Designing a nanobody against a Bacteroidales cytosolic protein

The surface this nanobody covers has three parts: an aromatic loop near the target's N-terminus, a helix face mixing polar and hydrophobic side chains, and a helix end that runs into another loop. The target is a cytosolic protein from Bacteroidales.

Target sequence: MSFYYPYRFVQNFEGKSGHLLSKRLYSFKSTKSNLTYWVWVELYDYNVYAIKFHLKNHRHSKRKYNILSSTFEPRTIIHTCINIMLDIYHQDDHASFGFIGSNLDEEGIDNTKRFRFYSKIMATNFSDKYFLHTELKDKSAYLMVNKIELENNPNLINDIQDAFTEQYEYFD

Starting nanobody: QVQLVESGGGLVQPGRSLRLSCAASGYPVSDYFQAWYRQAPGKQRELVASINPDGGARYADSVKGRFTISRDNGKNTVYLQMNSLKPEDTAVYYCNVFLQDYWGQGTQVTVSS

The predicted pose of the binder on its target:
């Protein structure tokens, strides 16, 4: 079946909010479910792009990032998000990336299996020659930290963690 | 199993052209970002060109306007057309799945009088 879904840029949102500098919205349609997904790319301080996705028809739900379709297409969806990240890296080779929160967070034992699944795909597509891969477990986040940026700021991982912690406190 | 095989290198005079080929197997080139890198003796490997699944290409400043990356999805092959070659282009050229650890063996390009 499809390796990834064709996606399009929808809109850029410039307003700052705490450590969040801007947001970009992308959209794709699953050919398997015929449902539309929204992919949010949030640019934070320290040049970190956090990627989140949800079904468009769940955009008003507080659980929108936790609600996945009943189709078995998580690989195709993640590869679509990866291609969005690679387009960003193509424009900004100092970018770091995060796959954040609710898309990794699930009740029970399955959360660990989902996290391992995403981690393996990310490690293949973003080699450890270029990125340090790490977890922020208290935020349910997987980070791919650009090694050039880490050499310039040895405290970068802590800085990113602090920024995400402060940002999510604002939105609670 | 992913395999990448480069070909088309050789010895050419300055100002001439070469076309490099990268035959890929184990994955469809249409689904991935593809890249060409080069490494001159005693230097670090550097990105030369990359192409995304939609056909959008990017180039290092040193080759922009002279080199063209392309692909043929039916042959599962990535190309690098190198025009107006300079002695500074002398290197081993590698194709690569962008940002991944899959490399070919490389092909030597030598630009010399």
């Amino acid at each position: 079946m499809s390796f990834y879904y064709p996606y399009r840029f929808v809109q850029n949102f410039e307003g700052k909010s705490g450590h969040l500098l801007s947001k970009r919205l992308y959209s794709f349609k699953s050919t398997k479910s015929n449902l539309t997904y929204w992919v949010w790319v949030e640019l934070y301080d320290y040049n970190v792009y956090a990627i989140k996705f949800h079904l468009k028809n769940h955009r008003h739900s507080k659980r929108k990032y936790n609600i996945l379709s009943s189709t078995f297409e998580p690989r195709t969806i993640i590869h679509t998000c990866i291609n969005i990240m690679l387009d960003i890296y193509h424009q900004d080779d100092h970018a770091s990336f995060g796959f954040i929160g609710s898309n990794l967070d699930e009740e029970g034992i399955d959360n660990t299996k989902r996290f391992r699944f995403y981690s393996k795909i990310m490690a293949t597509n973003f080699s450890d020659k270029y990125f340090l891969h790490t977890e922020l477990k208290d935020k349910s986040a997987y980070l791919m930290v650009n090694k050039i940026e880490l050499e310039n700021n040895p405290n970068l991982i802590n800085d990113i963690q602090d920024a995400f912690t402060e940002q999510y406190e604002y939105f609670d | 199993q992913v395999q990448l095989v480069e070909s088309g290198g050789g010895l050419v005079q300055p100002g001439r052209s070469l076309r490099l080929s990268c035959a890929a197997s184990g994955y469809p080139v249409s689904d991935y970002f593809q890249a060409w890198y080069r490494q001159a003796p005693g230097k670090q490997r550097e990105l030369v060109a990359s192409i995304n699944p939609d056909g959008g290409a990017r180039y290092a400043d040193s080759v922009k306007g002279r080199f063209t990356i392309s692909r043929d999805n039916g042959k599962n092959t990535v190309y690098l057309q190198m025009n107006s070659l300079k002695p500074e282009d002398t290197a081993v050229y590698y194709c690569n799945v962008f940002l991944q650890d899959y490399w070919g063996q490389g092909t030597q390009v030598t630009v010399s009088s």

All structures here are computed, and every verdict on binding comes from a prediction of the interface, not a measurement. Numbering is sequential along each chain, with no antibody scheme.

At the start, the binder's CDR1 lies against target Phe3 and the helix bearing Asn83, Leu86 and Asp87. CDR2 meets target Tyr4, His90 and Gln91, while CDR3 reaches from Tyr89 to the stretch between Thr124 and Tyr130. Each design makes replacements in the current lead, initially the starting nanobody, and is compared with it.

1. Q: Binder Pro53 in CDR2 rests on target Tyr4, and Gln100 in CDR3 lies against target Thr124 and Asn125, hydrogen bonding to the latter. Could you tell me whether P53L+Q100R improves affinity? A: Yes, predicted affinity improves, and this becomes the current lead. Leu53 touches target Asn83 as well as Tyr4. Arg100 keeps the glutamine's contacts and adds a hydrogen bond to the Thr124 backbone, while binder Leu99 loses touch with target Leu86. Both new side chains probably benefit from longer reach, but their shares cannot be separated.

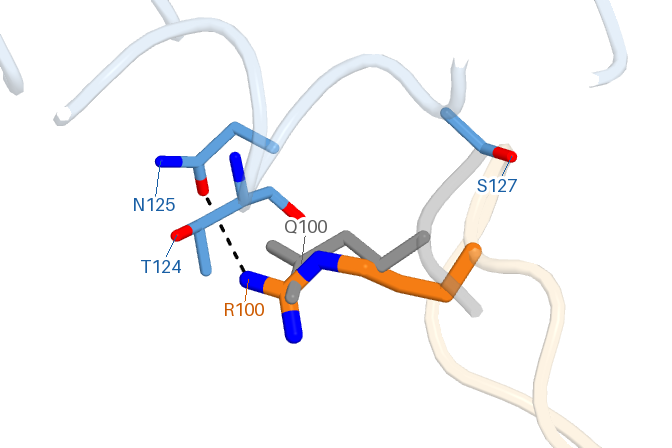
Q100R beside target Thr124, Asn125 and Ser127, with the old side chain gray, the new one orange and target residues blue. Only one of the repeated predictions is pictured each time, with dashes for its possible hydrogen bonds; the text goes by what most predictions agree on, which may be fewer bonds.

2. Q: In CDR3, binder Arg100 hydrogen bonds to target Thr124 and Asn125, and Asp101 lies against target Lys129. How does R100V+D101P look for binding? A: Poor; predicted binding deteriorates sharply, and the lead stays. The model finds no reliable placement for the binder. Valine cannot make arginine's side-chain hydrogen bonds, and proline removes a charge and constrains the backbone, so either could be responsible.

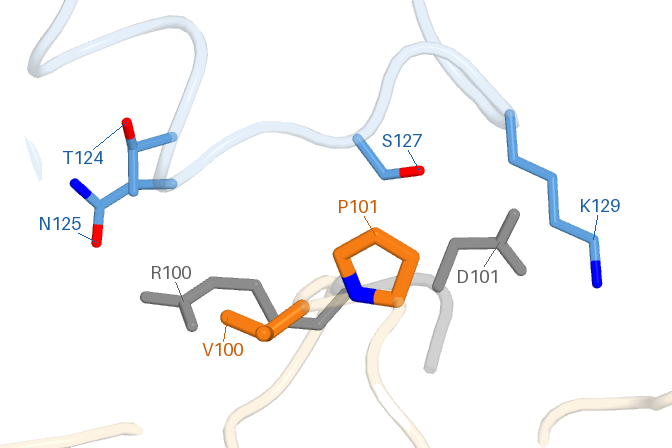
R100V+D101P with target Thr124, Asn125, Ser127 and Lys129.

3. Q: Binder Tyr32 in CDR1 sits against target Phe3, and Arg100 engages target Thr124 and Asn125. Does Y32D+R100H represent an improvement? A: No, it is a large predicted regression and is set aside. The complex is too uncertain for new contacts to be read. Aspartate is a poor partner for a phenyl ring and histidine is shorter than arginine, so two parts of the interface may weaken together.

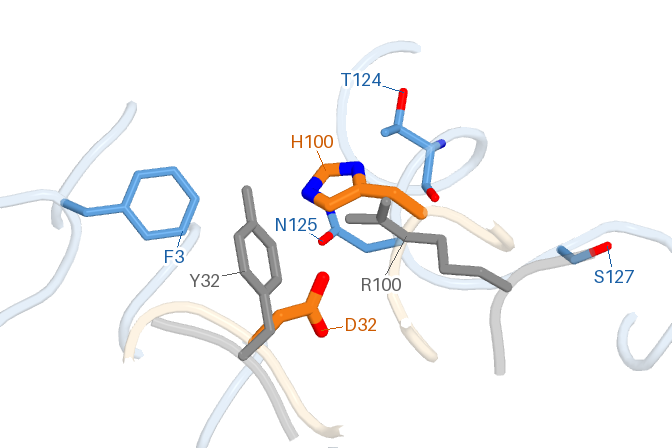
Y32D+R100H overlaid on the earlier design's pose, with target Phe3, Thr124, Asn125 and Ser127.

4. Q: Binder Ser30 in CDR1 only grazes target Tyr4. Can you tell me whether S30Y improves or worsens binding? A: Neither; it looks neutral in the prediction, and serine stays. Tyr30 also just brushes Tyr4. The position seems too peripheral for a ring to bury useful surface.

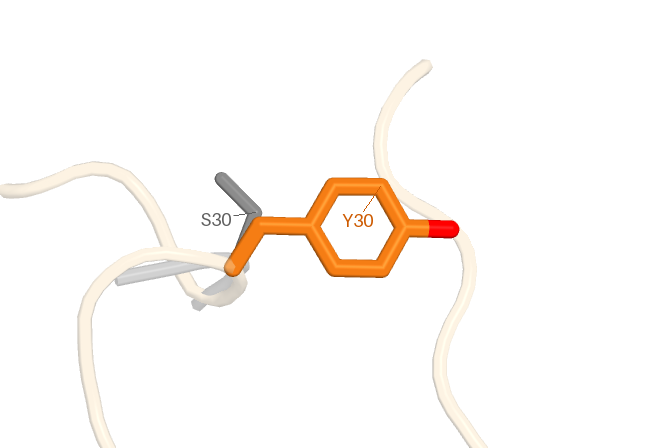
S30Y, with no target residue near enough to draw.

5. Q: Binder Phe33 in CDR1 covers target Asn83, Leu86, Asp87 and His90 in the lead, and Arg100 bonds to target Thr124 and Asn125. Does F33W+R100S gain or lose affinity? A: It loses predicted affinity, so the lead stands. Trp33 keeps its other helix contacts but gives up Asn83, and Ser100 merely skims Thr124, Asn125 and Ser127. Binder Asp101 trades target Lys129 for a hydrogen bond to Ser127, and binder Arg58 gains one to His90. These apparently fail to compensate for the lost arginine bonds, though the bulkier ring may also contribute.

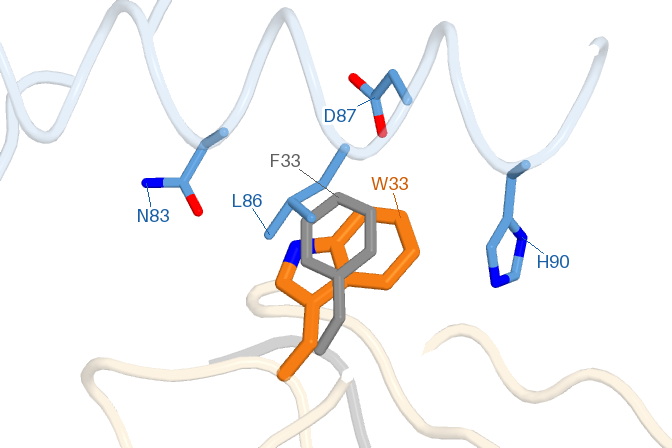
F33W with target Asn83, Leu86, Asp87 and His90.

6. Q: Binder Ser30 lightly touches target Tyr4, and Asp101 sits beside target Lys129. Does S30E+D101E leave affinity intact? A: No, predicted affinity drops steeply, no dependable binding arrangement emerges, and the lead is unchanged. Since position 30 tolerates tyrosine, suspicion falls on the longer acid at 101, but a new charge at 30 cannot be excluded.

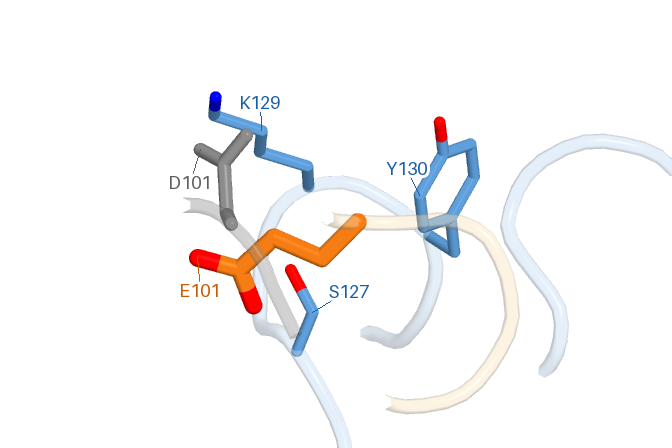
D101E with target Ser127, Lys129 and Tyr130.

7. Q: Binder Asp31 and Tyr32 in CDR1 both press on target Phe3. Could you tell me whether D31S+Y32N improves affinity? A: No, predicted affinity falls a long way, and neither replacement is kept. Ser31 touches target Tyr4 instead, and Asn32 has no consistent partner. Binder Leu99 regains target Leu86, but Arg100 no longer nestles against Thr124. The likely cost is uncovering Phe3, which these smaller polar side chains both leave.

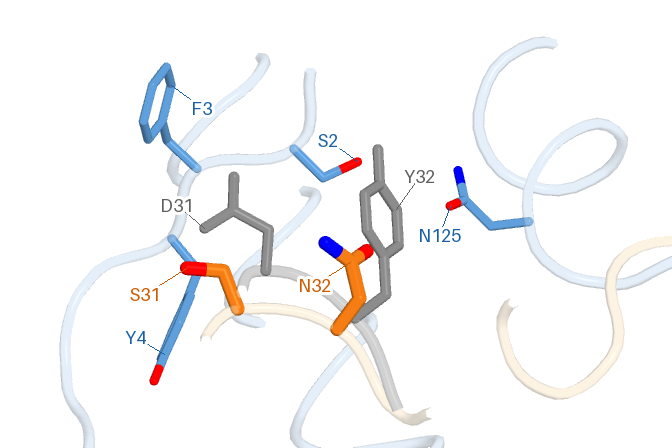
D31S+Y32N with target Ser2, Phe3, Tyr4 and Asn125.

8. Q: Binder Phe98 in CDR3 leans on target Tyr89 and His90. How does F98L look for binding? A: Promising: predicted binding improves, and this is the new lead. Leu98 keeps Tyr89 but leaves His90. Binder Asn52 now meets His90, and Leu99 reaches target Phe131. A smaller hydrophobic side chain may let its neighbours settle closer to the target.

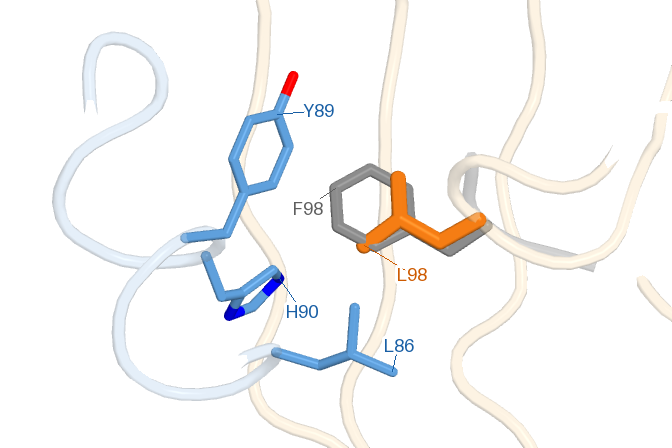
F98L with target Leu86, Tyr89 and His90.

9. Q: Binder Asp54 in CDR2 has no lasting contact with the target. Does D54E represent an improvement? A: No; predicted binding is neither better nor worse, and aspartate stays. Glu54 finds no partner either, so lengthening the acid probably changes little at the interface.

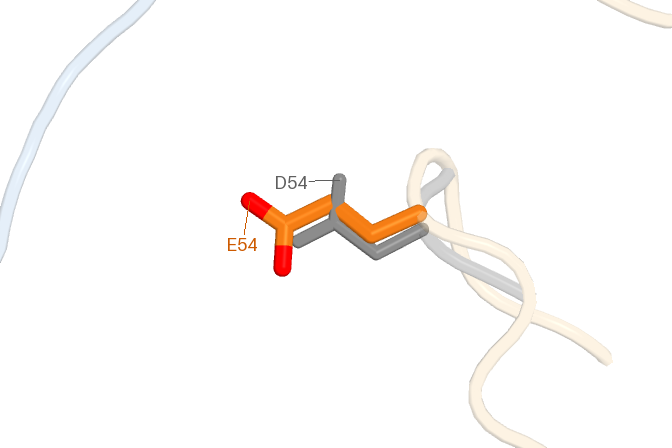
D54E, with no target residue within drawing range.

10. Q: Binder Leu53 in CDR2 touches target Tyr4 and Asn83. Can you tell me whether L53Y improves or worsens binding? A: It greatly worsens predicted binding, and leucine remains. Tyr53 keeps Tyr4 but loses Asn83, and binder Arg45 comes near target Lys129, pairing two positive charges. The ring may be too large for a site that accepts proline or leucine, shifting how the binder sits.

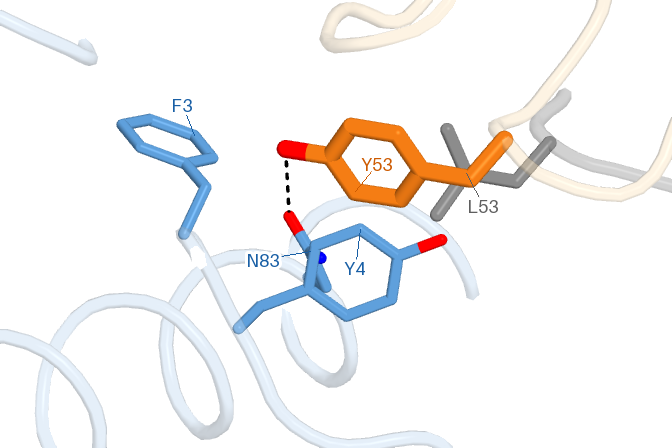
L53Y with target Phe3, Tyr4 and Asn83.

11. Q: Binder Ile51 in CDR2 makes only glancing contact with target His90. Does I51T gain or lose affinity against the current lead? A: Neither; predicted affinity is conserved, and isoleucine stays. Thr51 is just as marginal, and binder Asn52 loses its contact with His90. Neither contact appears decisive.

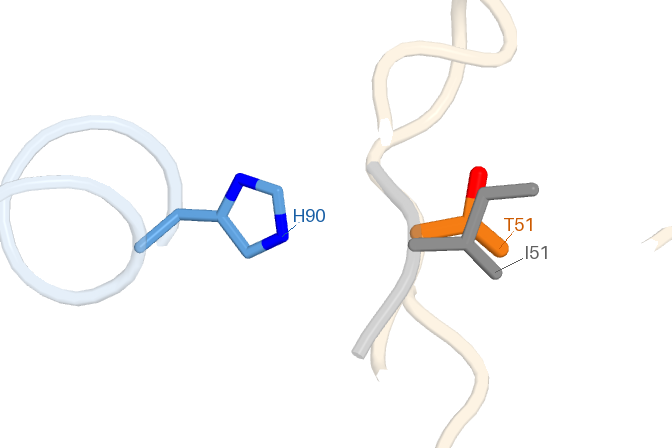
I51T with target His90.

12. Q: Binder Gln34 in CDR1 has no regular target partner, and Ala57 in CDR2 just brushes target His90. Does Q34H+A57G leave affinity intact? A: Predicted affinity actually increases, and both replacements enter the current lead. His34 still has no partner and Gly57 still only brushes His90, so the contacts do not explain the gain. Glycine might let CDR2 relax, or histidine might alter packing within the binder; neither is tested alone.

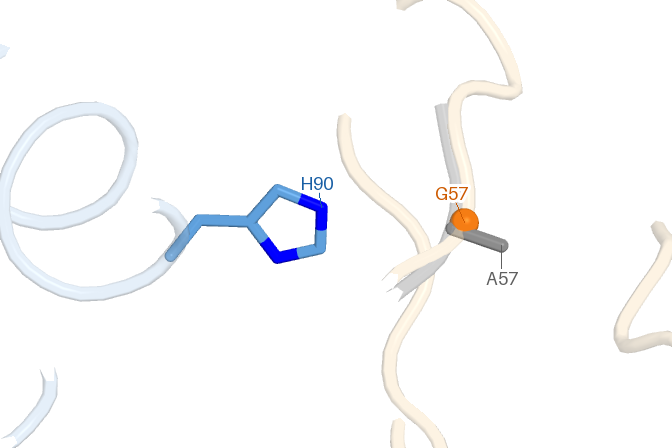
A57G with target His90.

13. Q: Binder Gly57 is at the edge of target His90, and Asp101 touches target Lys129 while lying near the like-charged Asp128. Could you tell me whether G57E+D101Q improves affinity? A: No, predicted affinity drops heavily, and the lead holds. The binder cannot be placed with confidence. Glutamine removes any repulsion from Asp128 but also the attraction to Lys129, and glutamate may crowd or stiffen CDR2. Either could account for the loss.

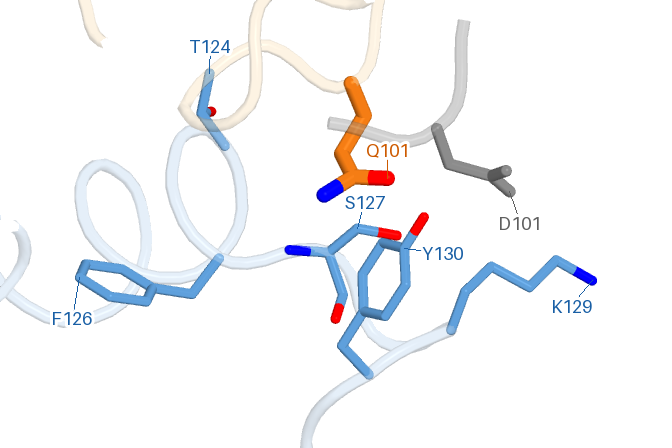
D101Q superimposed on the earlier design's pose, with target Thr124, Phe126, Ser127, Lys129 and Tyr130.

14. Q: Neither binder Pro28 in CDR1 nor Asp54 in CDR2 touches the target consistently. How does P28T+D54F look for binding? A: Poor; predicted binding deteriorates markedly, and the pair is dropped. Thr28 makes no stable contact, while Phe54 reaches target Tyr7. Binder Leu99 picks up target Leu86, and Asp101 loses Lys129. The new aromatic contact may pull the binder askew, or losing proline may loosen CDR1.

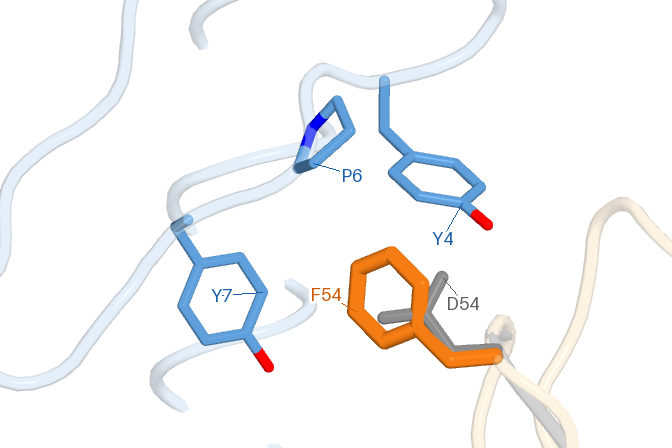
D54F with target Tyr4, Pro6 and Tyr7, the old binder overlaid on the new pose.

15. Q: Binder Arg100 in CDR3 lies against target Asn125 and Thr124, hydrogen bonding to the former and to the backbone of the latter. Does R100Y represent an improvement? A: No, it is a severe predicted regression, and arginine stays. Tyr100 rests on Asn125 alone, without those hydrogen bonds. Binder Arg58 loses its packing against target Gln91 and Asp101 leaves Lys129, though Leu99 gains Leu86. This single replacement suggests that the helix end needs a long, flexible hydrogen-bond donor, which a rigid ring cannot imitate.

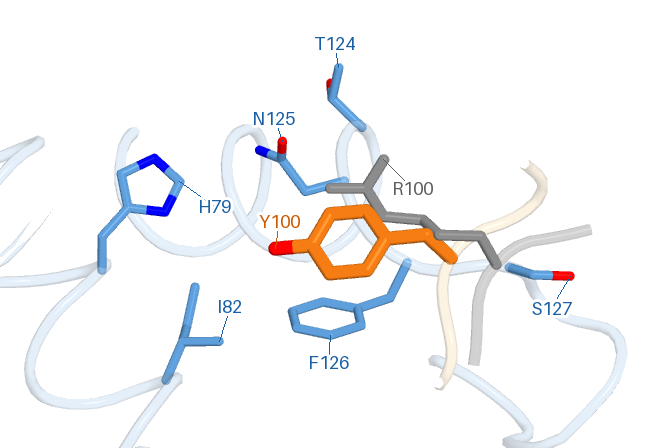
R100Y with target His79, Ile82, Thr124, Asn125, Phe126 and Ser127.

The best overall is design 12, carrying Q34H+P53L+A57G+F98L+Q100R. Its predicted binding is far better than that of the starting nanobody, and its interface is modelled with confidence.

Final sequence: QVQLVESGGGLVQPGRSLRLSCAASGYPVSDYFHAWYRQAPGKQRELVASINLDGGGRYADSVKGRFTISRDNGKNTVYLQMNSLKPEDTAVYYCNVLLRDYWGQGTQVTVSS

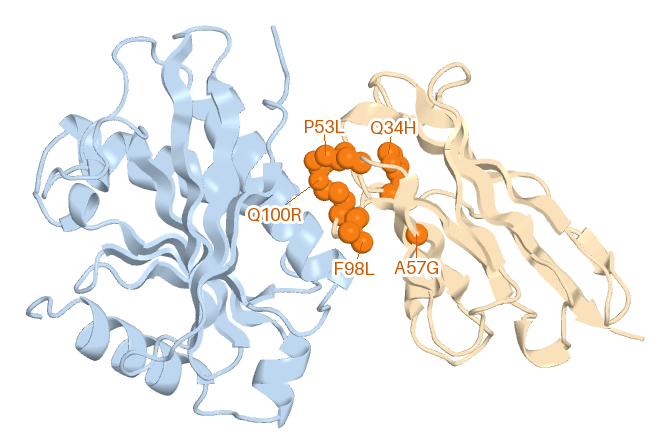
The final complex, with the target pale blue, the binder pale orange and side chains that differ from the start as orange spheres.

What does this target want from a binder? In CDR3, the predictions favor arginine at 100, hydrogen bonding to target Thr124 and Asn125, and leucine over phenylalanine at 98, against Tyr89. Binder Leu99, never varied, sits among target Tyr89, Phe126, Tyr130 and Phe131 and pairs its backbone with that of Ser127. Aspartate is the safest choice at 101, beside target Lys129: every design replacing it fares far worse, although each carries another replacement too.

In CDR1 and CDR2, the predictions favor keeping Asp31 and Tyr32 on target Phe3, Phe33 on the helix face, and a medium-sized aliphatic side chain at 53 touching Tyr4 and Asn83. Binder Ser50, the Gly56 backbone and Arg58 supply hydrogen bonds around target His90 and Gln91. His34 and Gly57 are favored as a pair, for reasons that remain unclear.

The predictions argue against tyrosine at 53 or 100, shortening the side chain at 100, and uncovering target Phe3. Little changes with S30Y, I51T or D54E at the rim, and a new contact such as binder Phe54 on target Tyr7 is no guarantee of better predicted binding.